# Exploring a minibinder against a DUF4258 protein

The target was a DUF4258 domain-containing protein from Rhodospirillales.

Target sequence: MAEDGEKEKPEIGKENPDAEIIPFKRPIHWSRLRADEAQTVIRERVRKNRFFLSDHAFERLDERDLTTVDVLAILRTGDVQGAPVENEHKDWEVVVVKRMPGGREAGAATIIFQDDDTILVKTVMWMDPK

Starting binder sequence: MSAEEMRRLKAEAERGIAELERYLDAAGGGLSDEERAAVEALRERFAPYSDLVPEAWALISKPSRLSPQQKATQVRRFLVTLVRRLDERLAQ

The predicted pose of the binder on its target:
Amino acid sequence: MAEDGEKEKPEIGKENPDAEIIPFKRPIHWSRLRADEAQTVIRERVRKNRFFLSDHAFERLDERDLTTVDVLAILRTGDVQGAPVENEHKDWEVVVVKRMPGGREAGAATIIFQDDDTILVKTVMWMDPK
Amino acid sequence: MSAEEMRRLKAEAERGIAELERYLDAAGGGLSDEERAAVEALRERFAPYSDLVPEAWALISKPSRLSPQQKATQVRRFLVTLVRRLDERLAQ
């Protein structure tokens, strides 16, 4: 009864698999997702290093002389362009755009997964002809 | 696969997810050699069930240029998808 209140160590994270222990939000289904909401989600997930790139994205980085540091800059400080689109897997797809040094805009086509806290970068592109 | 087998596989996948979350929560330094080996062991352990979640498996089935932390995230993504697929089948 009073044991948890009296000798509690600094409220350790319990090992329970339930929502109270899981450090990430429970899976939710956004029936609608606005660009500003998607931007916030991406920035939070990237800050926690919950992301990876597809093989295709790496190929595009090499072709465009962009690096993973550039991708991180796009995701951390860029803006979601246009409205997020829900795909057939009920995840949200967006393009995050940033004006890079030199004045060109680069974009990262990105998936926001709904059932965990992961971001996948599908590809990268320059948003205008070179 | 029987319902009992699916429940055991789900529980095993959930333990793998929790294991990967511990590695990922130690951000900044990357994974130790032991942790990297554990990530690969999880990938190999669950590879036989890849046809239950083919899109998720396609993301992790090939060698990649991912950092160890990104590989752990990728494997975790696969296991989460597997757990949801097993739940769907168990609900039928």
């Amino acid at each position: 009864m009073a044991e948890d209140g009296e000798k509690e160590k600094p409220e350790i994270g319990k090992e329970n698999p339930d929502a109270e222990i899981i450090p990430f939000k429970r899976p939710i289904h956004w029936s609608r997702l606005r660009a500003d909401e998607a931007q916030t989600v991406i920035r939070e997930r990237v800050r926690k290093n919950r992301f990876f790139l597809s093989d295709h994205a790496f190929e595009r980085l090499d072709e465009r002389d962009l690096t993973t540091v550039d991708v991180l800059a796009i995701l951390r400080t860029g803006d979601v362009q246009g409205a997020p689109v829900e795909n057939e897997h009920k995840d949200w797809e967006v393009v995050v755009v940033k004006r890079m040094p030199g004045g060109r805009e680069a974009g990262a086509a990105t998936i926001i997964f709904q059932d965990d806290d992961t971001i996948l970068v599908k590809t990268v592109m320059w948003m205008d002809p070179k | 696969m029987s319902a009992e087998e699916m429940r055991r596989l789900k529980a095993e996948a959930e333990r793998g997810i929790a294991e990967l979350e511990r590695y990922l929560d130690a951000a900044g330094g990357g994974l130790s050699d032991e942790e990297r080996a554990a990530v690969e062991a999880l990938r190999e352990r669950f590879a036989p069930y890849s046809d239950l979640v083919p899109e998720a498996w396609a993301l992790i089935s090939k060698p990649s240029r991912l950092s160890p932390q990104q590989k752990a995230t990728q494997v975790r993504r696969f296991l989460v998808t597997l757990v949801r697929r097993l739940d769907e089948r168990l609900a039928q």

All structures and binding effects here were computed rather than measured, and could be mistaken.

## Trial 1: F46→Y

The F46→Y variant's predicted affinity for the target increased greatly. The replacement added a hydroxyl to an aromatic ring in the binder's second helix, but neither side chain kept contact with the target. Elsewhere, binder T73 gained packing against target F52. The effect may have been indirect, as the contacts did not explain its size. This variant became the baseline.

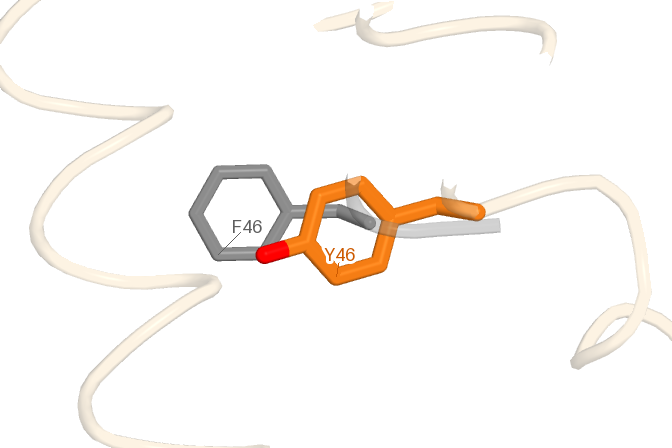
Binder F46→Y, with the old side chain gray and the new one orange; target residues, blue in close-ups, are too distant to appear. Here and below, any dashes link polar atoms that lie close in one sampled model; the description keeps to bonds found in a majority of the models.

## Trial 2: A58→I, Q74→K and R77→P

With A58→I, Q74→K and R77→P, the design was predicted to bind far worse, and no reliable complex emerged. In the baseline, binder loop residue A58 grazed the target, while Q74 and R77 in the third helix lay against target F52. R77 also formed salt bridges with target D115 and D116. Proline cannot form these and tends to disrupt helices, although its share of the loss was not isolated. The baseline stayed.

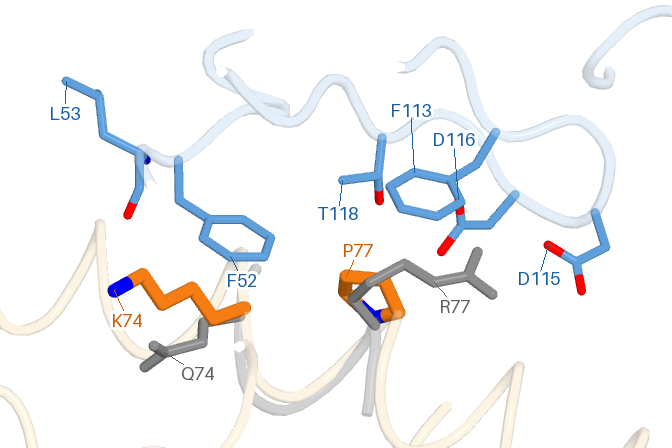
Binder R77→P and Q74→K, overlaid on the baseline pose near target F52, F113, D115 and D116.

## Trial 3: W57→T

W57→T pushed predicted binding downward. Neither the large tryptophan nor the small threonine made a lasting target contact from this binder loop. Binder R76 lost its hydrogen bond to target T118, while binder E21 and R76 gained salt bridges to target R50 and D116, respectively. These mixed changes offered no clear explanation. Tryptophan was retained.

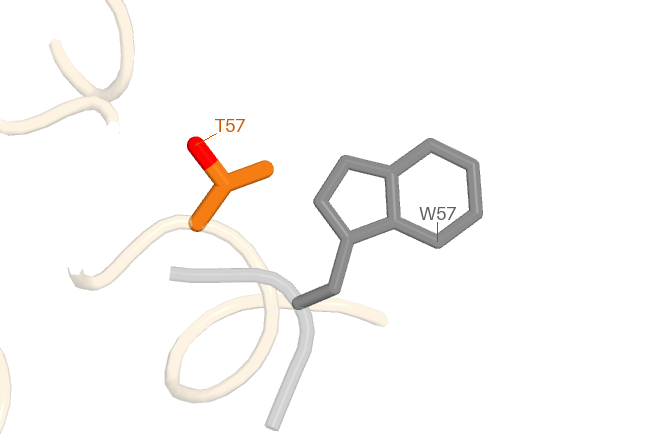
Binder W57→T, with no target residue near enough to show.

## Trial 4: E19→I

The model suggested that E19→I left affinity about where it was. This first-helix position did not engage the target, whether acidic or hydrophobic. The binder shifted, bringing its K62 against target D55 and its E21 near both target R50 and D117, where attraction and repulsion may have offset each other. The replacement was not kept.

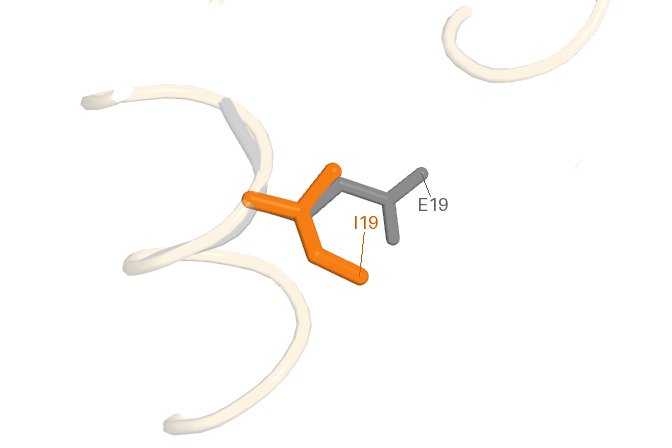
Binder E19→I, with the old binder overlaid on the new pose and no target residue in range.

## Trial 5: R77→N

With R77→N in the binder, the complex was expected to be far less stable, and its arrangement became uncertain. From the third helix, arginine had rested against target F52, F113 and T118 while pairing with D115 and D116. Short, neutral asparagine probably lacked both the reach and the charge for this partly aromatic, partly acidic site. The baseline stood.

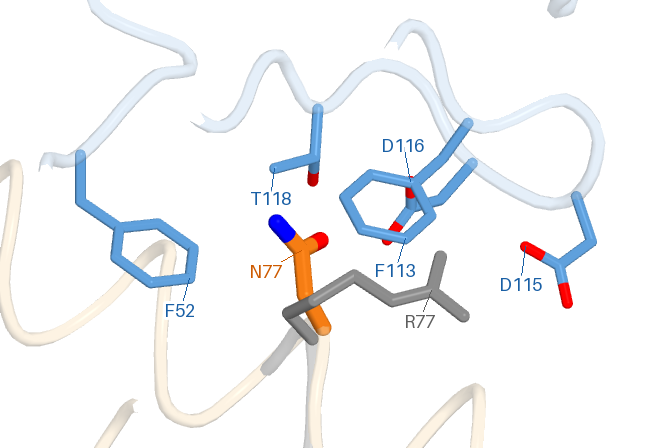
Binder R77→N, overlaid on the baseline pose among target F52, F113, D115, D116 and T118.

## Trial 6: P63→H, L66→V and T73→W

With P63→H, L66→V and T73→W, computed affinity decreased sharply. In the binder loop, H63 brushed target D55 and E59, and V66 still met target F58. In the third helix, W73 lacked threonine's contact with target F51. The binder moved, separating its L24 and D25 from target R50 and its Q70 from target F51. Tryptophan's bulk may have displaced it, but no replacement was tested alone. None was kept.

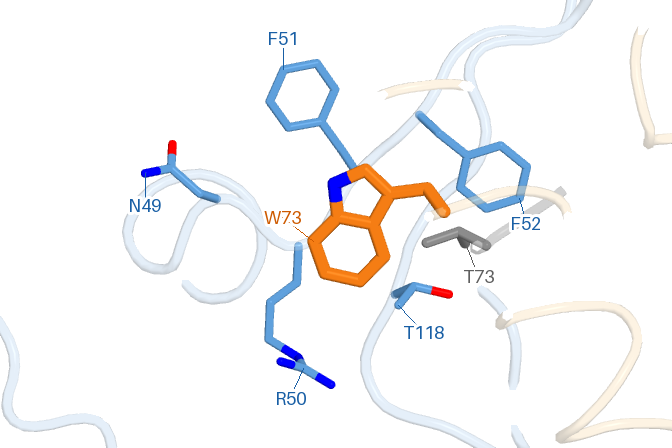
Binder T73→W beside target N49, R50, F51, F52 and T118.

## Trial 7: R84→S

The R84→S variant was predicted to bind the target much worse. Binder R84, in the third helix, had formed salt bridges with target D91 and D115 and a hydrogen bond to the backbone of target H89. Serine was probably too short to replace these links, and carried no charge. The variant could not be placed reliably and was dropped.

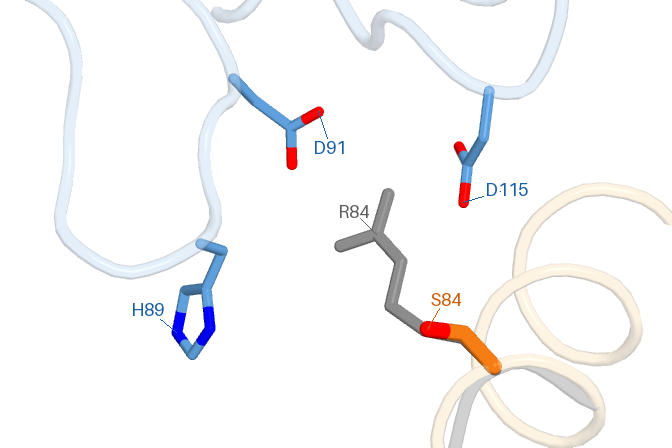
Binder R84→S, overlaid on the baseline pose near target H89, D91 and D115.

## Trial 8: A27→R, A58→L and R65→K

Together, A27→R, A58→L and R65→K pushed predicted binding steeply downward, leaving the binding mode unresolved. Of these binder loop residues, only R65 had substantial contacts, lying against target F58 and pairing with D62. Lysine kept the charge but lacked arginine's flat guanidinium group. Either that difference or the bulk replacing the alanines could have mattered. The baseline was unchanged.

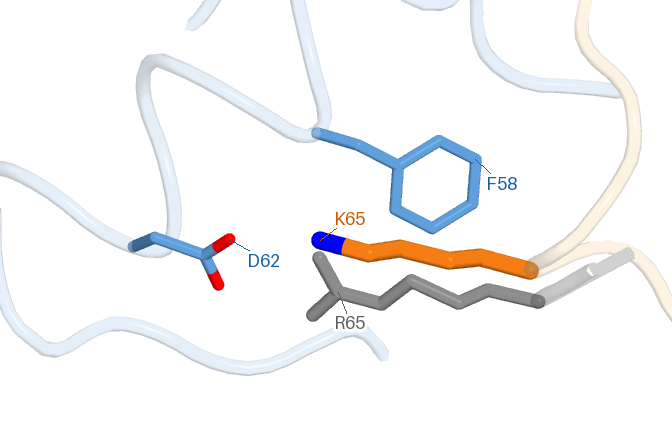
Binder R65→K, overlaid on the baseline pose beside target F58 and D62.

## Trial 9: V80→T

The model suggested that V80→T left affinity far lower than before. Valine in the binder's third helix had packed against target D115, whereas threonine only skimmed D115 and D116. The pose shifted, and binder R77 lost contact with target F52. Although similar in size, the more polar side chain may have unsettled the helix's seating. Valine stayed.

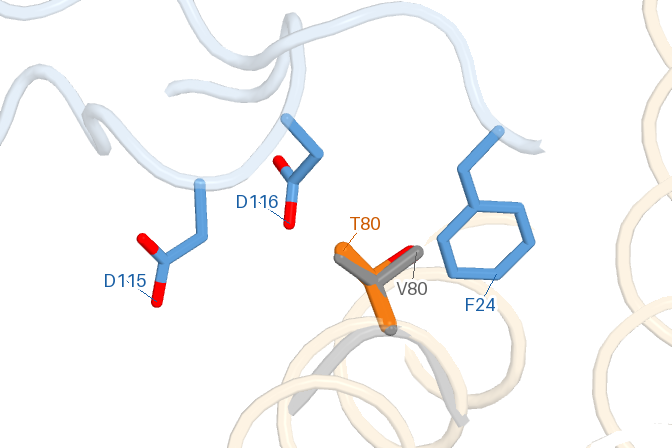
Binder V80→T near target F24, D115 and D116, with the old binder overlaid on the new pose.

## Trial 10: A27→V

With A27→V in the binder, the complex was expected to be about as stable as before. Neither residue made a persistent target contact from this loop, so the extra hydrophobic bulk apparently had nothing to grip. The baseline kept alanine.

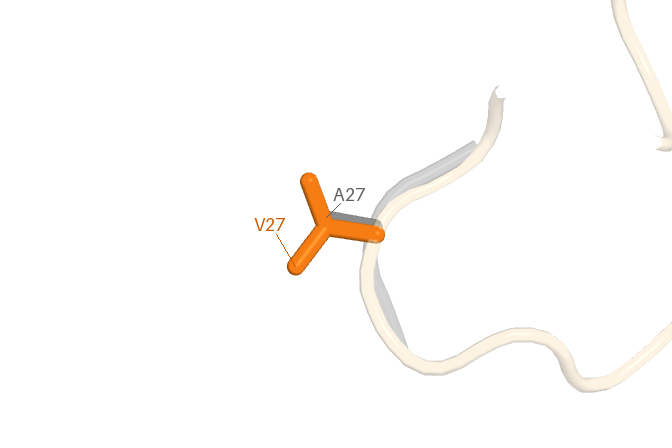
Binder A27→V, with the old binder overlaid on the new pose and no target residue nearby.

## Trial 11: R84→Y

The R84→Y variant's predicted affinity decreased greatly, and no dependable pose was found. Tyrosine offered size and a hydroxyl at this third-helix position, but could not reproduce arginine's salt bridges to target D91 and D115. Taken with the serine result, this suggested a need for positive charge on a long side chain. Arginine remained.

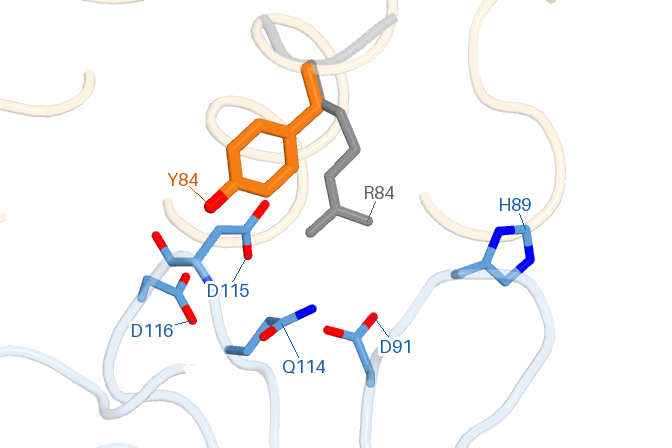
Binder R84→Y, overlaid on the baseline pose near target H89, D91 and D115.

## Trial 12: P48→Q, L59→N and Q69→E

The variant carrying P48→Q, L59→N and Q69→E was predicted to bind the target better. None of these binder positions had steady target contacts in the baseline. Afterward, loop residue Q48 still had none, loop residue N59 grazed target D55, and third-helix E69 brushed target N49. Binder W57 gained packing against target F52, while binder T73 lost it. The new aromatic contact may have helped, but no single replacement could be credited. All three joined F46→Y in the new baseline.

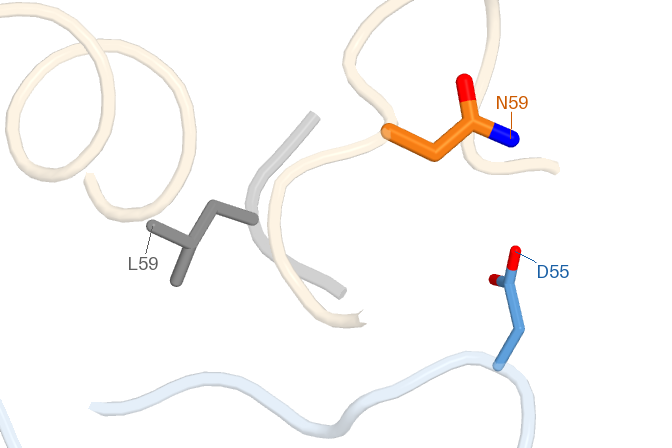
Binder L59→N beside target D55, with the old binder overlaid on the new pose.

## Trial 13: D25→Q, R76→Q and V80→Y

D25→Q, R76→Q and V80→Y pushed modelled binding far downward, with no trustworthy placement. Binder D25 in the first helix had paired with target R50, and binder R76 in the third had paired with target D117 and hydrogen-bonded to T118. The glutamines removed those charges, while tyrosine added bulk where binder V80 had lightly touched target D115 and D116. Any of these could have contributed, and all were discarded.

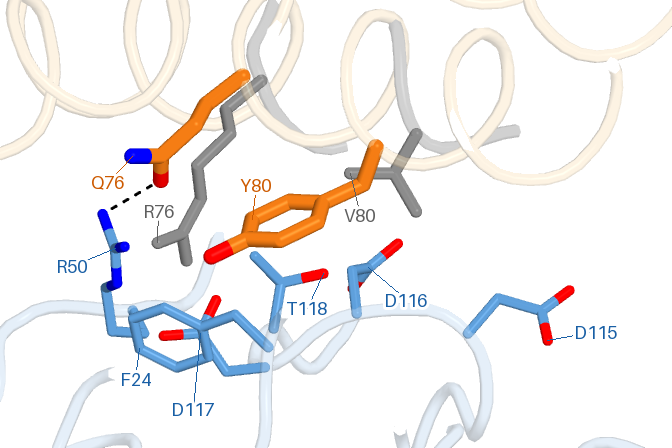
Binder R76→Q and V80→Y near target R50, D115, D116, D117 and T118.

## Trial 14: R65→A

The model suggested that R65→A left affinity much lower than before. Alanine in this binder loop still touched target F58, but the salt bridge to target D62 disappeared. Binder W57 also lost target F52 and L120, and binder Q70 lost target F51. The charge pair may therefore have anchored a wider region. The baseline kept arginine.

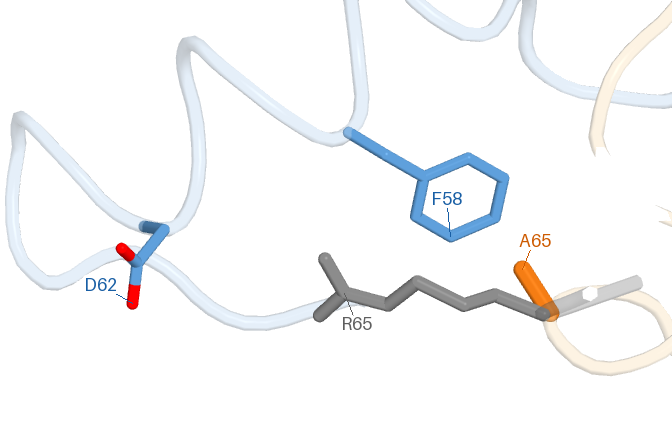
Binder R65→A beside target F58 and D62.

## Trial 15: R77→D

With R77→D in the binder, the complex was expected to be far less stable, and its geometry was unclear. Aspartate shortened the third-helix side chain that had reached target F52 and F113, and probably turned attraction to target D115 and D116 into repulsion. Neutral asparagine had also fared badly, so losing arginine may have been enough. The baseline held.

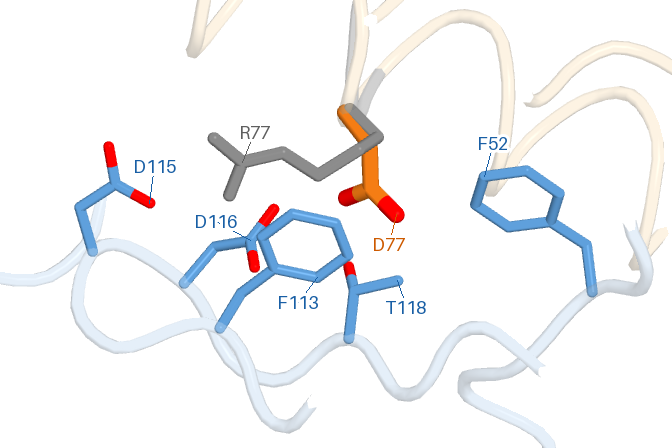
Binder R77→D, overlaid on the baseline pose among target F52, F113, D115 and D116.

## Trial 16: R65→Y, R77→Y and R84→L

With R65→Y, R77→Y and R84→L, predicted affinity decreased steeply, and no convincing complex formed in the model. These loop and third-helix arginines had supplied salt bridges to target D62, D115 and D116. Aromatic and hydrophobic side chains apparently could not compensate, consistent with the single replacements at each position. None was carried forward.

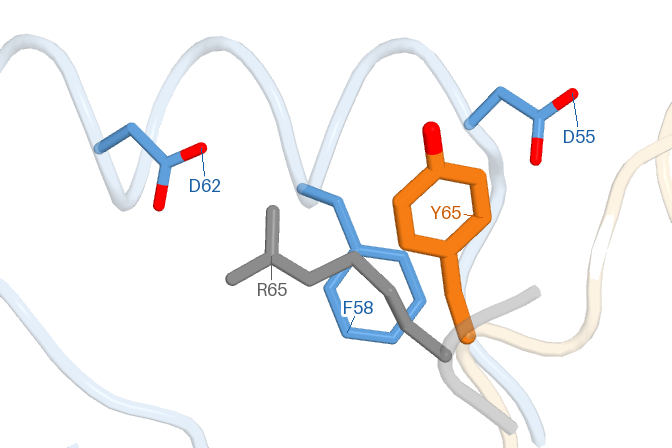
Binder R65→Y, overlaid on the baseline pose near target D55, F58 and D62.

## Trial 17: L66→I

The L66→I variant was predicted to bind far worse and could not be positioned with confidence. Leucine in this binder loop had nestled against target F52, L53 and F58. Isoleucine has the same size but branches nearer the backbone, which may have spoiled the fit or the loop's shape. Leucine was retained.

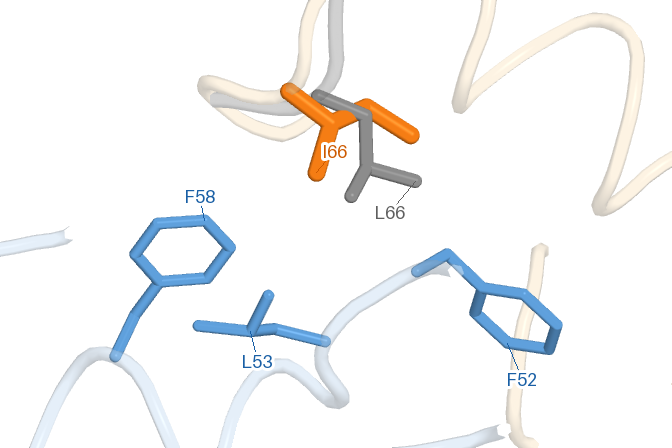
Binder L66→I beside target F52, L53 and F58.

## The final design and what the predictions favored

The best design came from trial 12 and carried F46→Y, P48→Q, L59→N and Q69→E. It was predicted to bind far better than the start, with a confidently modelled interface.

Final binder sequence: MSAEEMRRLKAEAERGIAELERYLDAAGGGLSDEERAAVEALRERYAQYSDLVPEAWANISKPSRLSPEQKATQVRRFLVTLVRRLDERLAQ

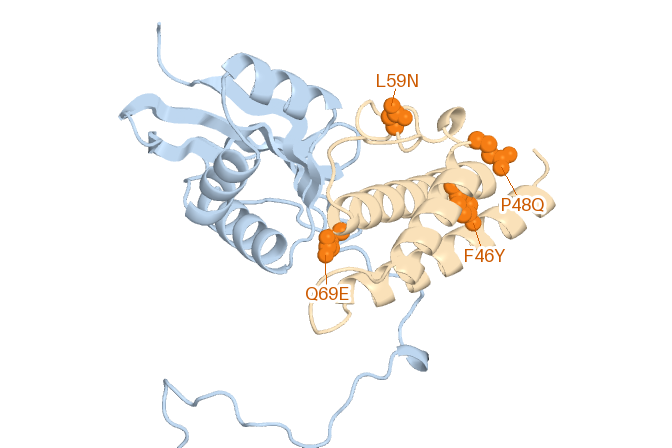
The final complex, with the target pale blue, the binder pale orange and side chains differing from the start as orange spheres.

The predictions favored long, positive side chains facing the target's acidic residues: binder R65 at target D62, binder R77 at target D115 and D116, and binder R84 at target D115. They also favored a close hydrophobic fit around target F52, supplied by binder L66 and W57. Binder Q70, T73 and Q74 added packing nearby, while binder E21 and D25 paired with target R50 and binder R76 with target D117, although these supporting roles were not tested singly.

Predicted gains came from positions with little direct target contact. The changes to avoid were removing the anchoring arginines, shrinking binder W57 to threonine, and even the seemingly conservative L66→I and V80→T.